Interviewer: The target is the UPF0102 protein D6702_04340 from a Planctomycetota bacterium: MRDPRSGRRAEAFVARWLADTGWRLLARNLRTPYGEIDLLAVDPGGELVVVEVKARHPLSWLREEDALRPRQRARLGRALEWAAARRRWQGAMRVDLAAVELEGGRPRALAWFEDVETPAE

The starting design is a 64-residue minibinder: GKEEEEYKVEGVKPEEVNKVLEEIKEKAKKELGKAKVTLKVIKLEYDPETGDPKVTLIVKVRKV

The two are predicted to dock like this:
């Protein structure tokens, strides 16, 4: 069972990171027909981004590229398309994963994976 | 030519993280030309005596 407080702490940490690094946060916990989007934002370069946030326990600091399974990626892609359509978005868009390592409930690390499996197609 | 590079910087003060990230981007531009960041790891460590935070940055880039 995942601790709901860990998930919310991880999301808050990422949201603060976005604010501190020049992103424009558009929505948190946005409901869509394809599930919930944790964070929807525009990055500093003007790209619309769905950010999936996952909290992790300590000592699991490598091999994070597998954190976004194919089924989850497909769901988030559909949710992104839905959100983009509602905003009449015409620009680039992607799905990112932000993995937050927690130790004793505190963020210890943030691993940011950009949607590397999609852009080269 | 190289298609990917990884950069690691240890002992970064939290307030200097963005400065160091920009320095890494400039180095990547010199080594790869146009490049896109594909992974950023920001690992927080705390001095056991003072509690002062320090950051290890690991940045992967791919040639565009």

Where do they meet?

Designer: The binder's second strand pairs with a target strand. Binder residues Thr38, Lys40, Ile42 and Leu44 make backbone hydrogen bonds to target Glu114, Trp112, Leu110 and Arg108, respectively. Binder Leu39 rests on target Phe113, and binder Ile42 on Trp17 of a neighbouring target helix. All structures and binding effects here are computed, not measured.

Interviewer: Assess whether p.Lys40Asp/p.Arg62Asp damages binding.

Designer: It does; predicted binding suffers. Binder Lys40 pairs with target Trp112, while binder Arg62, on the third strand, has no steady contact. With both mutations, no reliable pose emerges. Aspartate is a poor strand former, but neither change can be blamed individually.

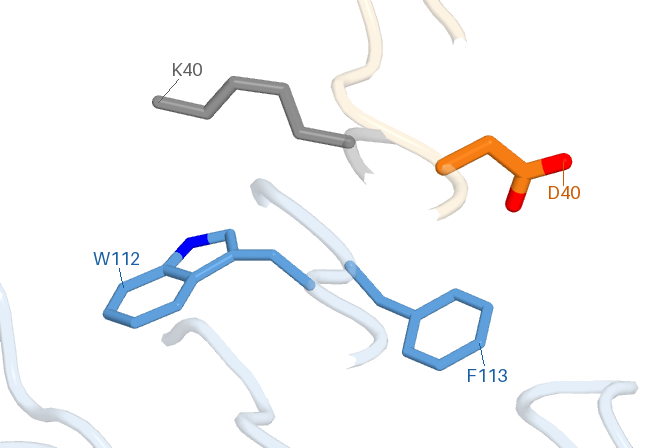
The p.Lys40Asp mutation near target Trp112 and Phe113, with the old side chain gray, the new one orange and target residues blue. These views use one predicted model apiece and draw its polar contacts as dashes; a bond that most other predictions lack is treated as absent in the text.

Interviewer: Would you expect p.Leu39Phe/p.Ile42Glu to loosen the hold?

Designer: No, the modelled hold is about the same, though the pose shifts. Binder position 42 loses target Trp17 and Leu110, and Phe39 moves from target Phe113 to Trp112. New contacts, including a salt bridge from binder Lys25 to target Glu114, may compensate. We keep the starting design.

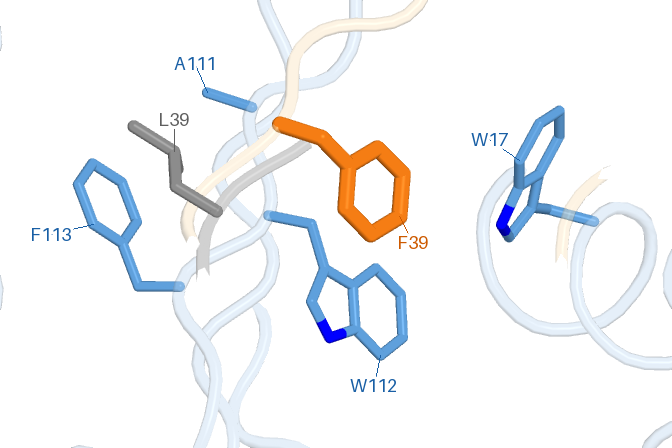
The p.Leu39Phe mutation with target Trp17, Ala111, Trp112 and Phe113.

Interviewer: Summarise the binding consequence of p.Leu39Phe/p.Lys43Met.

Designer: Essentially unaltered predicted binding. Binder Phe39 lies against target Phe113 and binder Met43 against target Ala109, just as the old residues do. Neither mutation is kept.

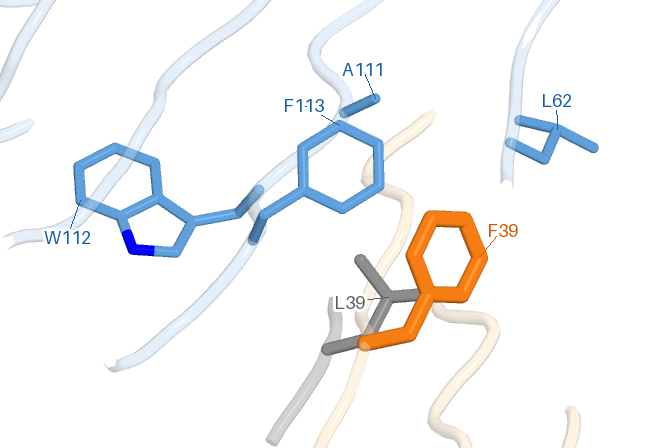
The p.Leu39Phe mutation with target Leu62, Ala111, Trp112 and Phe113.

Interviewer: I'm thinking about p.Lys40Met. Worth it?

Designer: Probably, yes; a gain in binding is predicted. Binder Met40 keeps the backbone bond to target Trp112 and adds packing against Trp112 and Trp17. A flexible, uncharged chain plausibly suits those rings better than lysine. Binder Tyr46 also gains a hydrogen bond to the backbone of target Pro107. This becomes the best design so far.

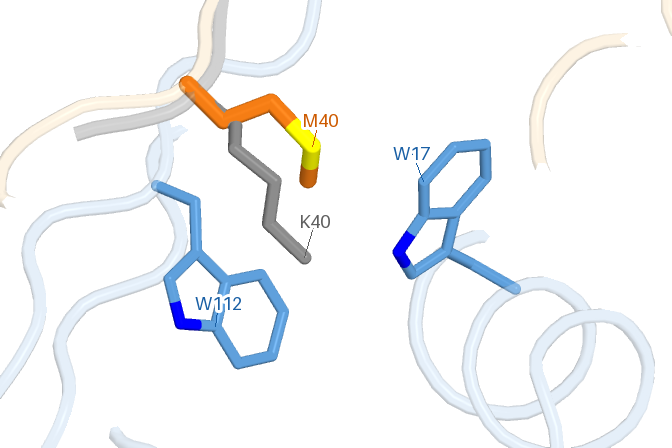
The p.Lys40Met mutation with target Trp17 and Trp112.

Interviewer: Where does p.Leu44Asp land relative to the best design so far?

Designer: Below it, in the predictions. Binder Leu44 nestles against target Phe13, Pro107 and Arg108. Aspartate retains only Arg108, and binder Tyr46 loses its contacts with target Arg106 and Pro107. This patch appears to want a hydrophobic side chain, despite the arginines nearby.

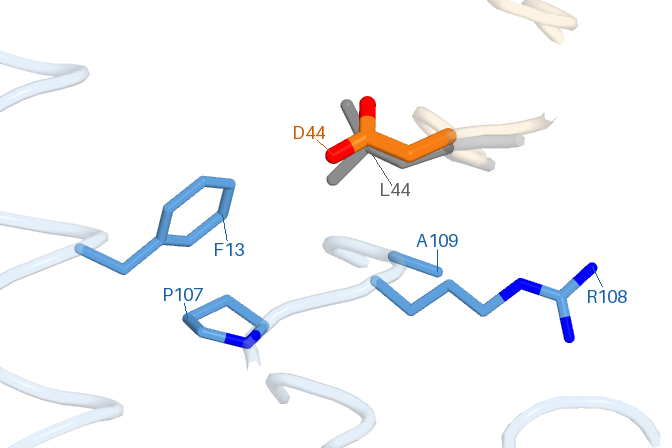
The p.Leu44Asp mutation with target Phe13, Pro107, Arg108 and Ala109.

Interviewer: Assess whether p.Leu39Trp harms binding.

Designer: It does; computed binding falls. Binder Trp39 still meets target Phe113, but further along the strand, binder Tyr46 lets go of target Arg106 and Pro107. The bulky ring may disturb how the strand sits.

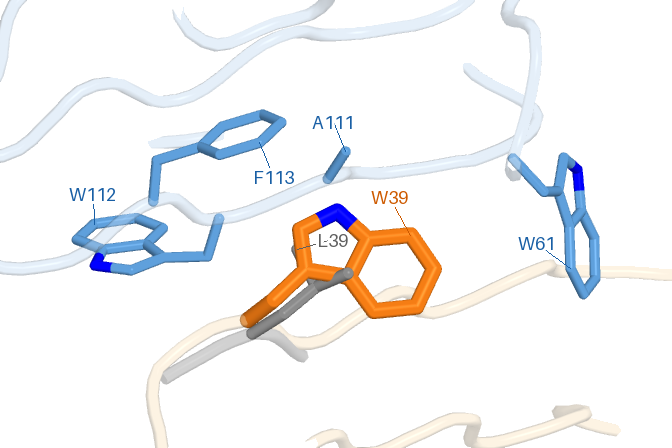
The p.Leu39Trp mutation with target Trp61, Ala111, Trp112 and Phe113.

Interviewer: Would you expect p.Asn18Ala to weaken the grip?

Designer: No, the predicted grip hardly changes. Asn18, on the binder's helix, leans on target Thr21, which alanine only grazes. Binder Leu44 and Tyr46 also lose touch with target Pro107. These contacts seem dispensable here, but nothing is gained, so Asn18 stays.

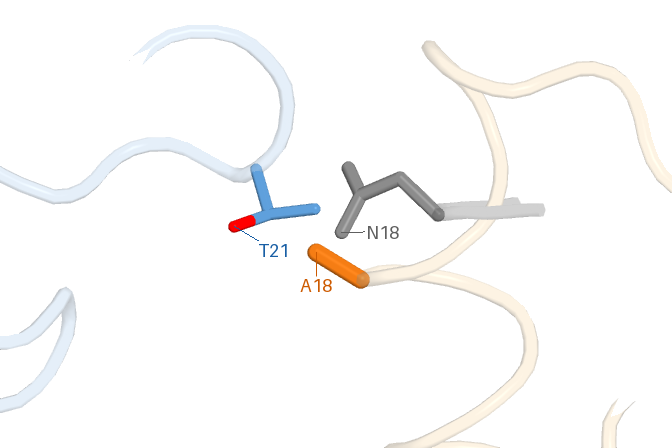
The p.Asn18Ala mutation with target Thr21.

Interviewer: Summarise what p.Met40Phe/p.Val41Trp does to binding.

Designer: Reduced binding is predicted. Binder Phe40 touches target Trp112 but loses the backbone bond and Trp17. Binder Trp41 keeps target Ala111 but loses Trp61, and binder Leu44 separates from target Pro107 and Arg108. Adjacent large rings may prise the strands apart, though their effects can't be separated.

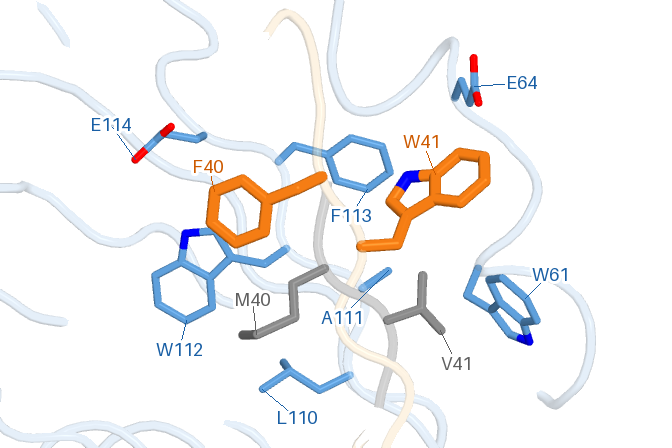
The p.Met40Phe/p.Val41Trp mutations with target residues including Trp61, Ala111, Trp112 and Phe113.

Interviewer: Is p.Thr38Pro/p.Ile42Val worth trying?

Designer: Probably, yes; predicted binding improves. Binder Thr38 only brushes the target in the best design so far, whereas Pro38 makes a backbone bond to target Glu114. Binder Val42 preserves isoleucine's contacts with target Trp17 and Leu110. Either mutation could be responsible, and both carry forward.

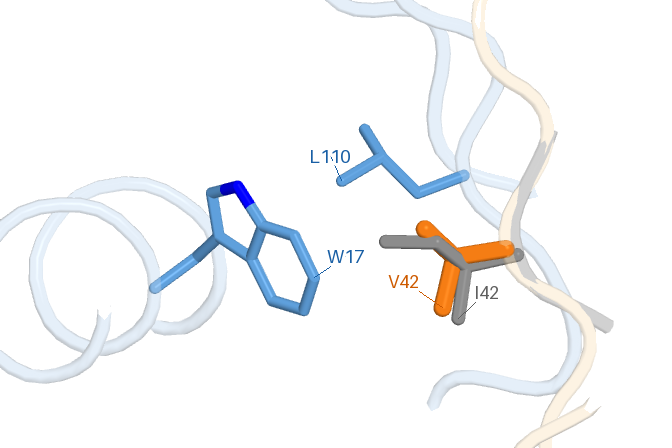
The p.Ile42Val mutation with target Trp17 and Leu110.

Interviewer: Where does p.Tyr46Asp land against the best design so far?

Designer: On par, as modelled. Binder Tyr46 touches target Arg106, Pro107 and Arg108, while aspartate makes no lasting contact. Binder Leu44 picks up target Pro107, perhaps offsetting the loss. The mutation isn't kept.

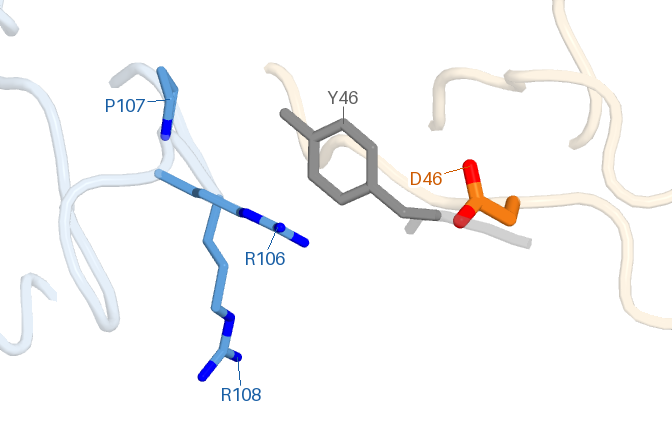
The p.Tyr46Asp mutation with target Arg106, Pro107 and Arg108.

Interviewer: Assess whether p.Glu45Gly damages binding.

Designer: It doesn't; predicted binding improves, and we keep it. Neither residue at binder position 45 holds the target steadily, so the effect is probably indirect. Binder Leu39 gains target Ala111 and binder Leu44 gains target Pro107, although other contacts go, including the bond from binder Pro38 to target Glu114. Glycine may let the strand settle differently.

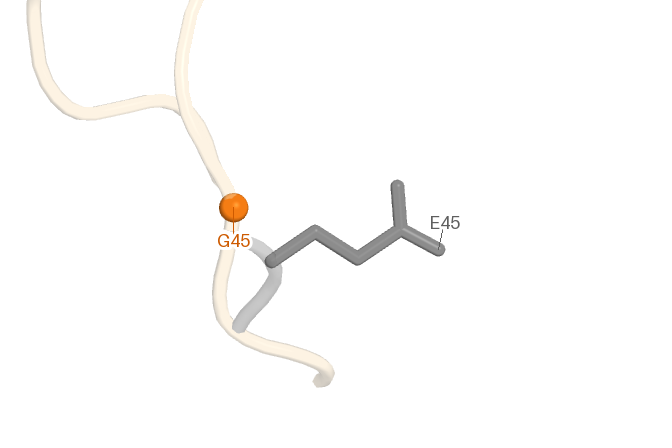
The p.Glu45Gly mutation, with no target residue close enough to draw.

Interviewer: Would you expect p.Lys36Ile/p.Leu39Phe to loosen the hold?

Designer: Yes, the modelled hold loosens. Binder position 36 has no stable contact either way. Binder Phe39 retains target Phe113 but misses Ala111, which leucine now reaches. That could explain the drop, though losing the lysine may also matter.

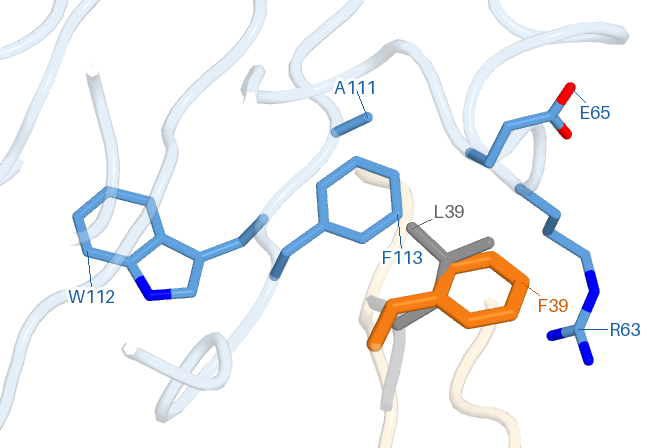
The p.Leu39Phe mutation with target residues including Ala111, Trp112 and Phe113.

Interviewer: Summarise the effect of p.Pro38Val.

Designer: Much the same predicted binding. Like proline, binder Val38 merely skims target Trp112, Phe113 and Glu114, adding only a faint touch on target Glu64. Pro38 stays.

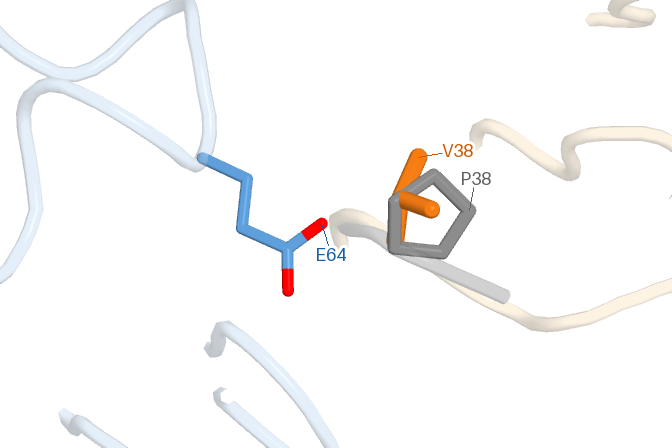
The p.Pro38Val mutation with target Glu64.

Interviewer: What about p.Met40Gly? Worth it?

Designer: Probably not; binding is predicted to fall sharply. Binder Met40 both packs against target Trp112 and bonds to its backbone, and with glycine the model finds no convincing pose. Removing the side chain probably costs both that packing and the strand's stiffness.

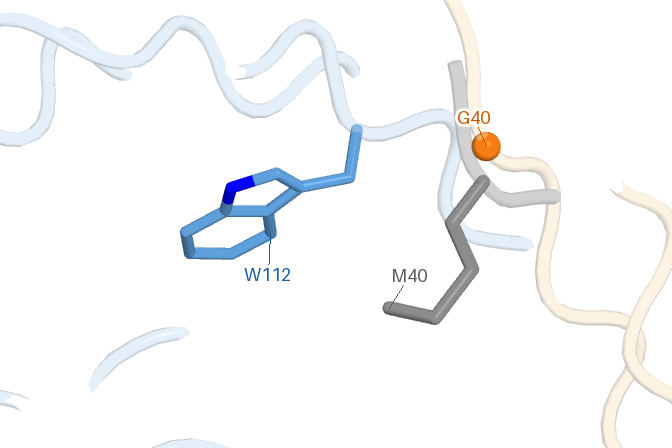
The p.Met40Gly mutation with target Trp112.

Interviewer: Where does p.Leu39Phe/p.Leu44Ile land?

Designer: Far below the best design so far, by prediction. Binder Phe39 again misses target Ala111, yet binder Ile44 keeps leucine's contacts with target Phe13, Pro107 and Arg108, and others appear elsewhere. The contacts don't explain so large a drop, and neither mutation is isolated.

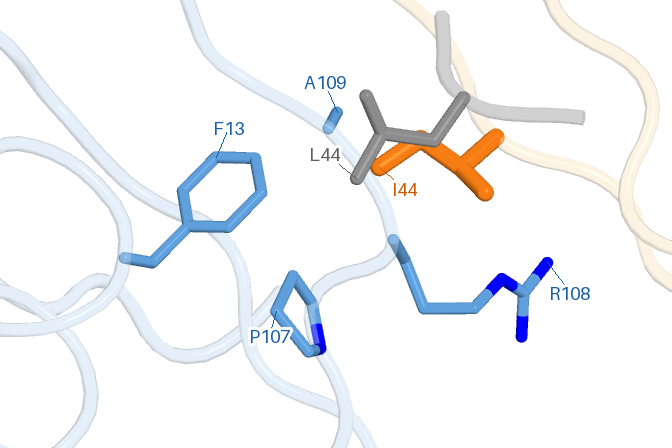
The p.Leu44Ile mutation with target Phe13, Pro107, Arg108 and Ala109.

Interviewer: Assess whether p.Pro14Ile/p.Tyr46Thr hurts binding.

Designer: It doesn't; computed binding improves. On the binder's helix, Pro14 scarcely reaches target Asp20 and Thr21, whereas Ile14 packs against Asp20. Binder position 46 has no steady contact before or after. Closer packing between the helices is a plausible reason, but the mutations come together, and both are kept.

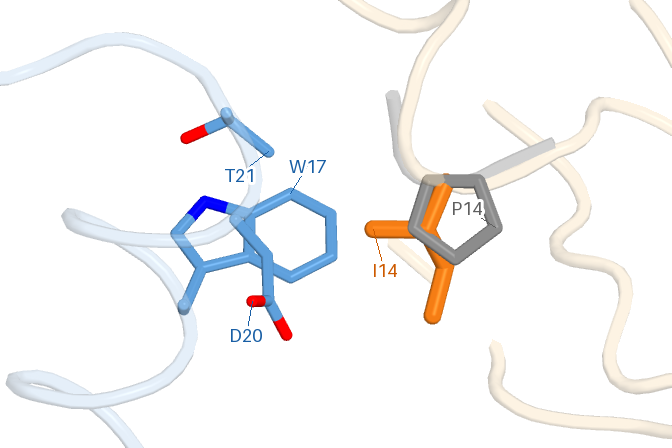
The p.Pro14Ile mutation with target Trp17, Asp20 and Thr21.

Interviewer: Would you expect p.Lys34Pro/p.Pro38Trp to slacken the hold?

Designer: No, it is predicted to tighten. Binder Trp38 restores the backbone bond to target Glu114, and binder Lys36 gains packing and a salt bridge with target Asp115. Position 34, in a binder loop, stays off the target, though proline might stiffen that loop. Both mutations carry forward, with the credit unresolved.

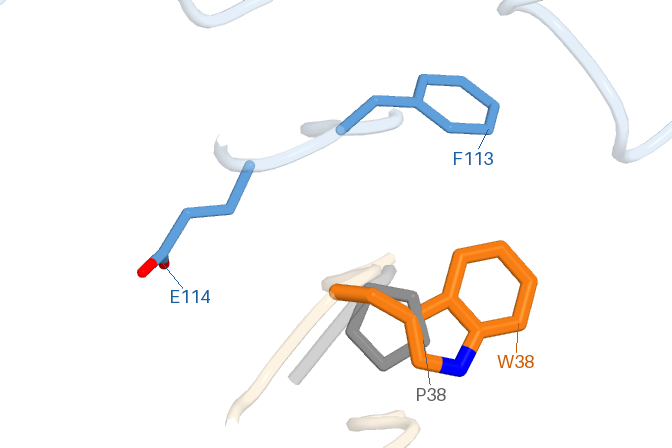
The p.Pro38Trp mutation with target Phe113 and Glu114.

Interviewer: Summarise the binding consequence of p.Lys60Glu.

Designer: Little change is predicted. Position 60 lies on the binder's third strand, and neither charge engages the target steadily. Lys60 stays.

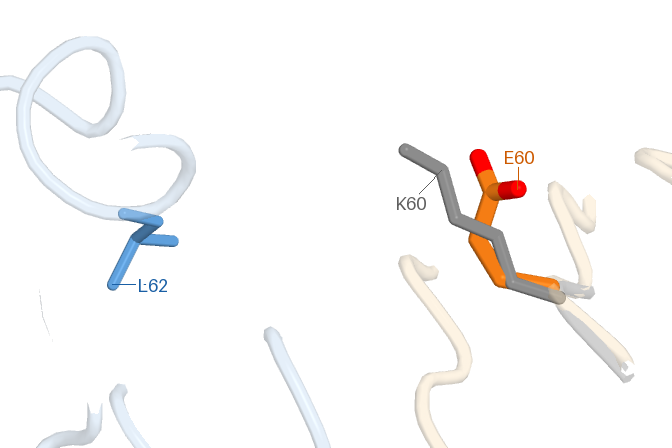
The p.Lys60Glu mutation with target Leu62.

Interviewer: Which design is best overall?

Designer: The one carrying p.Pro14Ile/p.Lys34Pro/p.Thr38Trp/p.Lys40Met/p.Ile42Val/p.Glu45Gly/p.Tyr46Thr. It is predicted to bind far better than the start, with a confidently modelled interface.

Its sequence is: GKEEEEYKVEGVKIEEVNKVLEEIKEKAKKELGPAKVWLMVVKLGTDPETGDPKVTLIVKVRKV

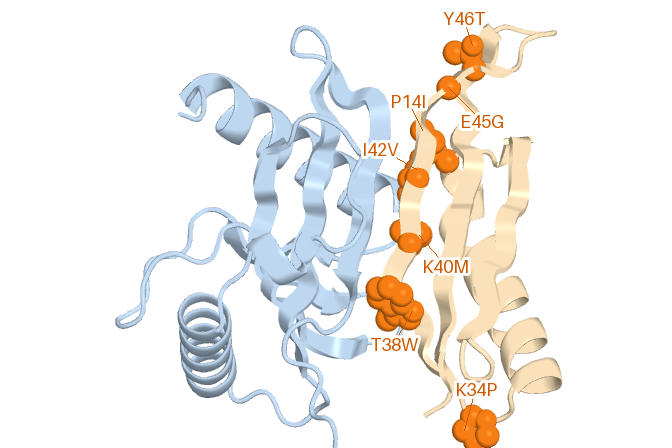
The whole final complex, with the target pale blue, the binder pale orange and side chains that differ from the start as orange spheres.

Interviewer: What does this target want from a binder?

Designer: The predictions favor a strand paired along target Arg108 to Glu114 through binder positions 38, 40, 42 and 44, backed by moderately sized hydrophobic side chains. That means methionine at 40 against target Trp112, leucine at 39 over target Ala111 and Phe113, valine or isoleucine at 42 against target Trp17 and Leu110, and leucine at 44 against target Phe13 and Pro107.

At the edges, the favored design has Trp38 bonding through its backbone, Lys36 beside target Asp115, and Ile14 on target Asp20, though none of these gains is isolated. Glycine at binder position 45 seems to help indirectly, while positions 46 and 60 appear tolerant.

The predictions argue against glycine at binder position 40, aspartate at 44 and tryptophan at 39. Phenylalanine at 39 never features in an improved design, and paired aromatic rings at 40 and 41 also fare worse.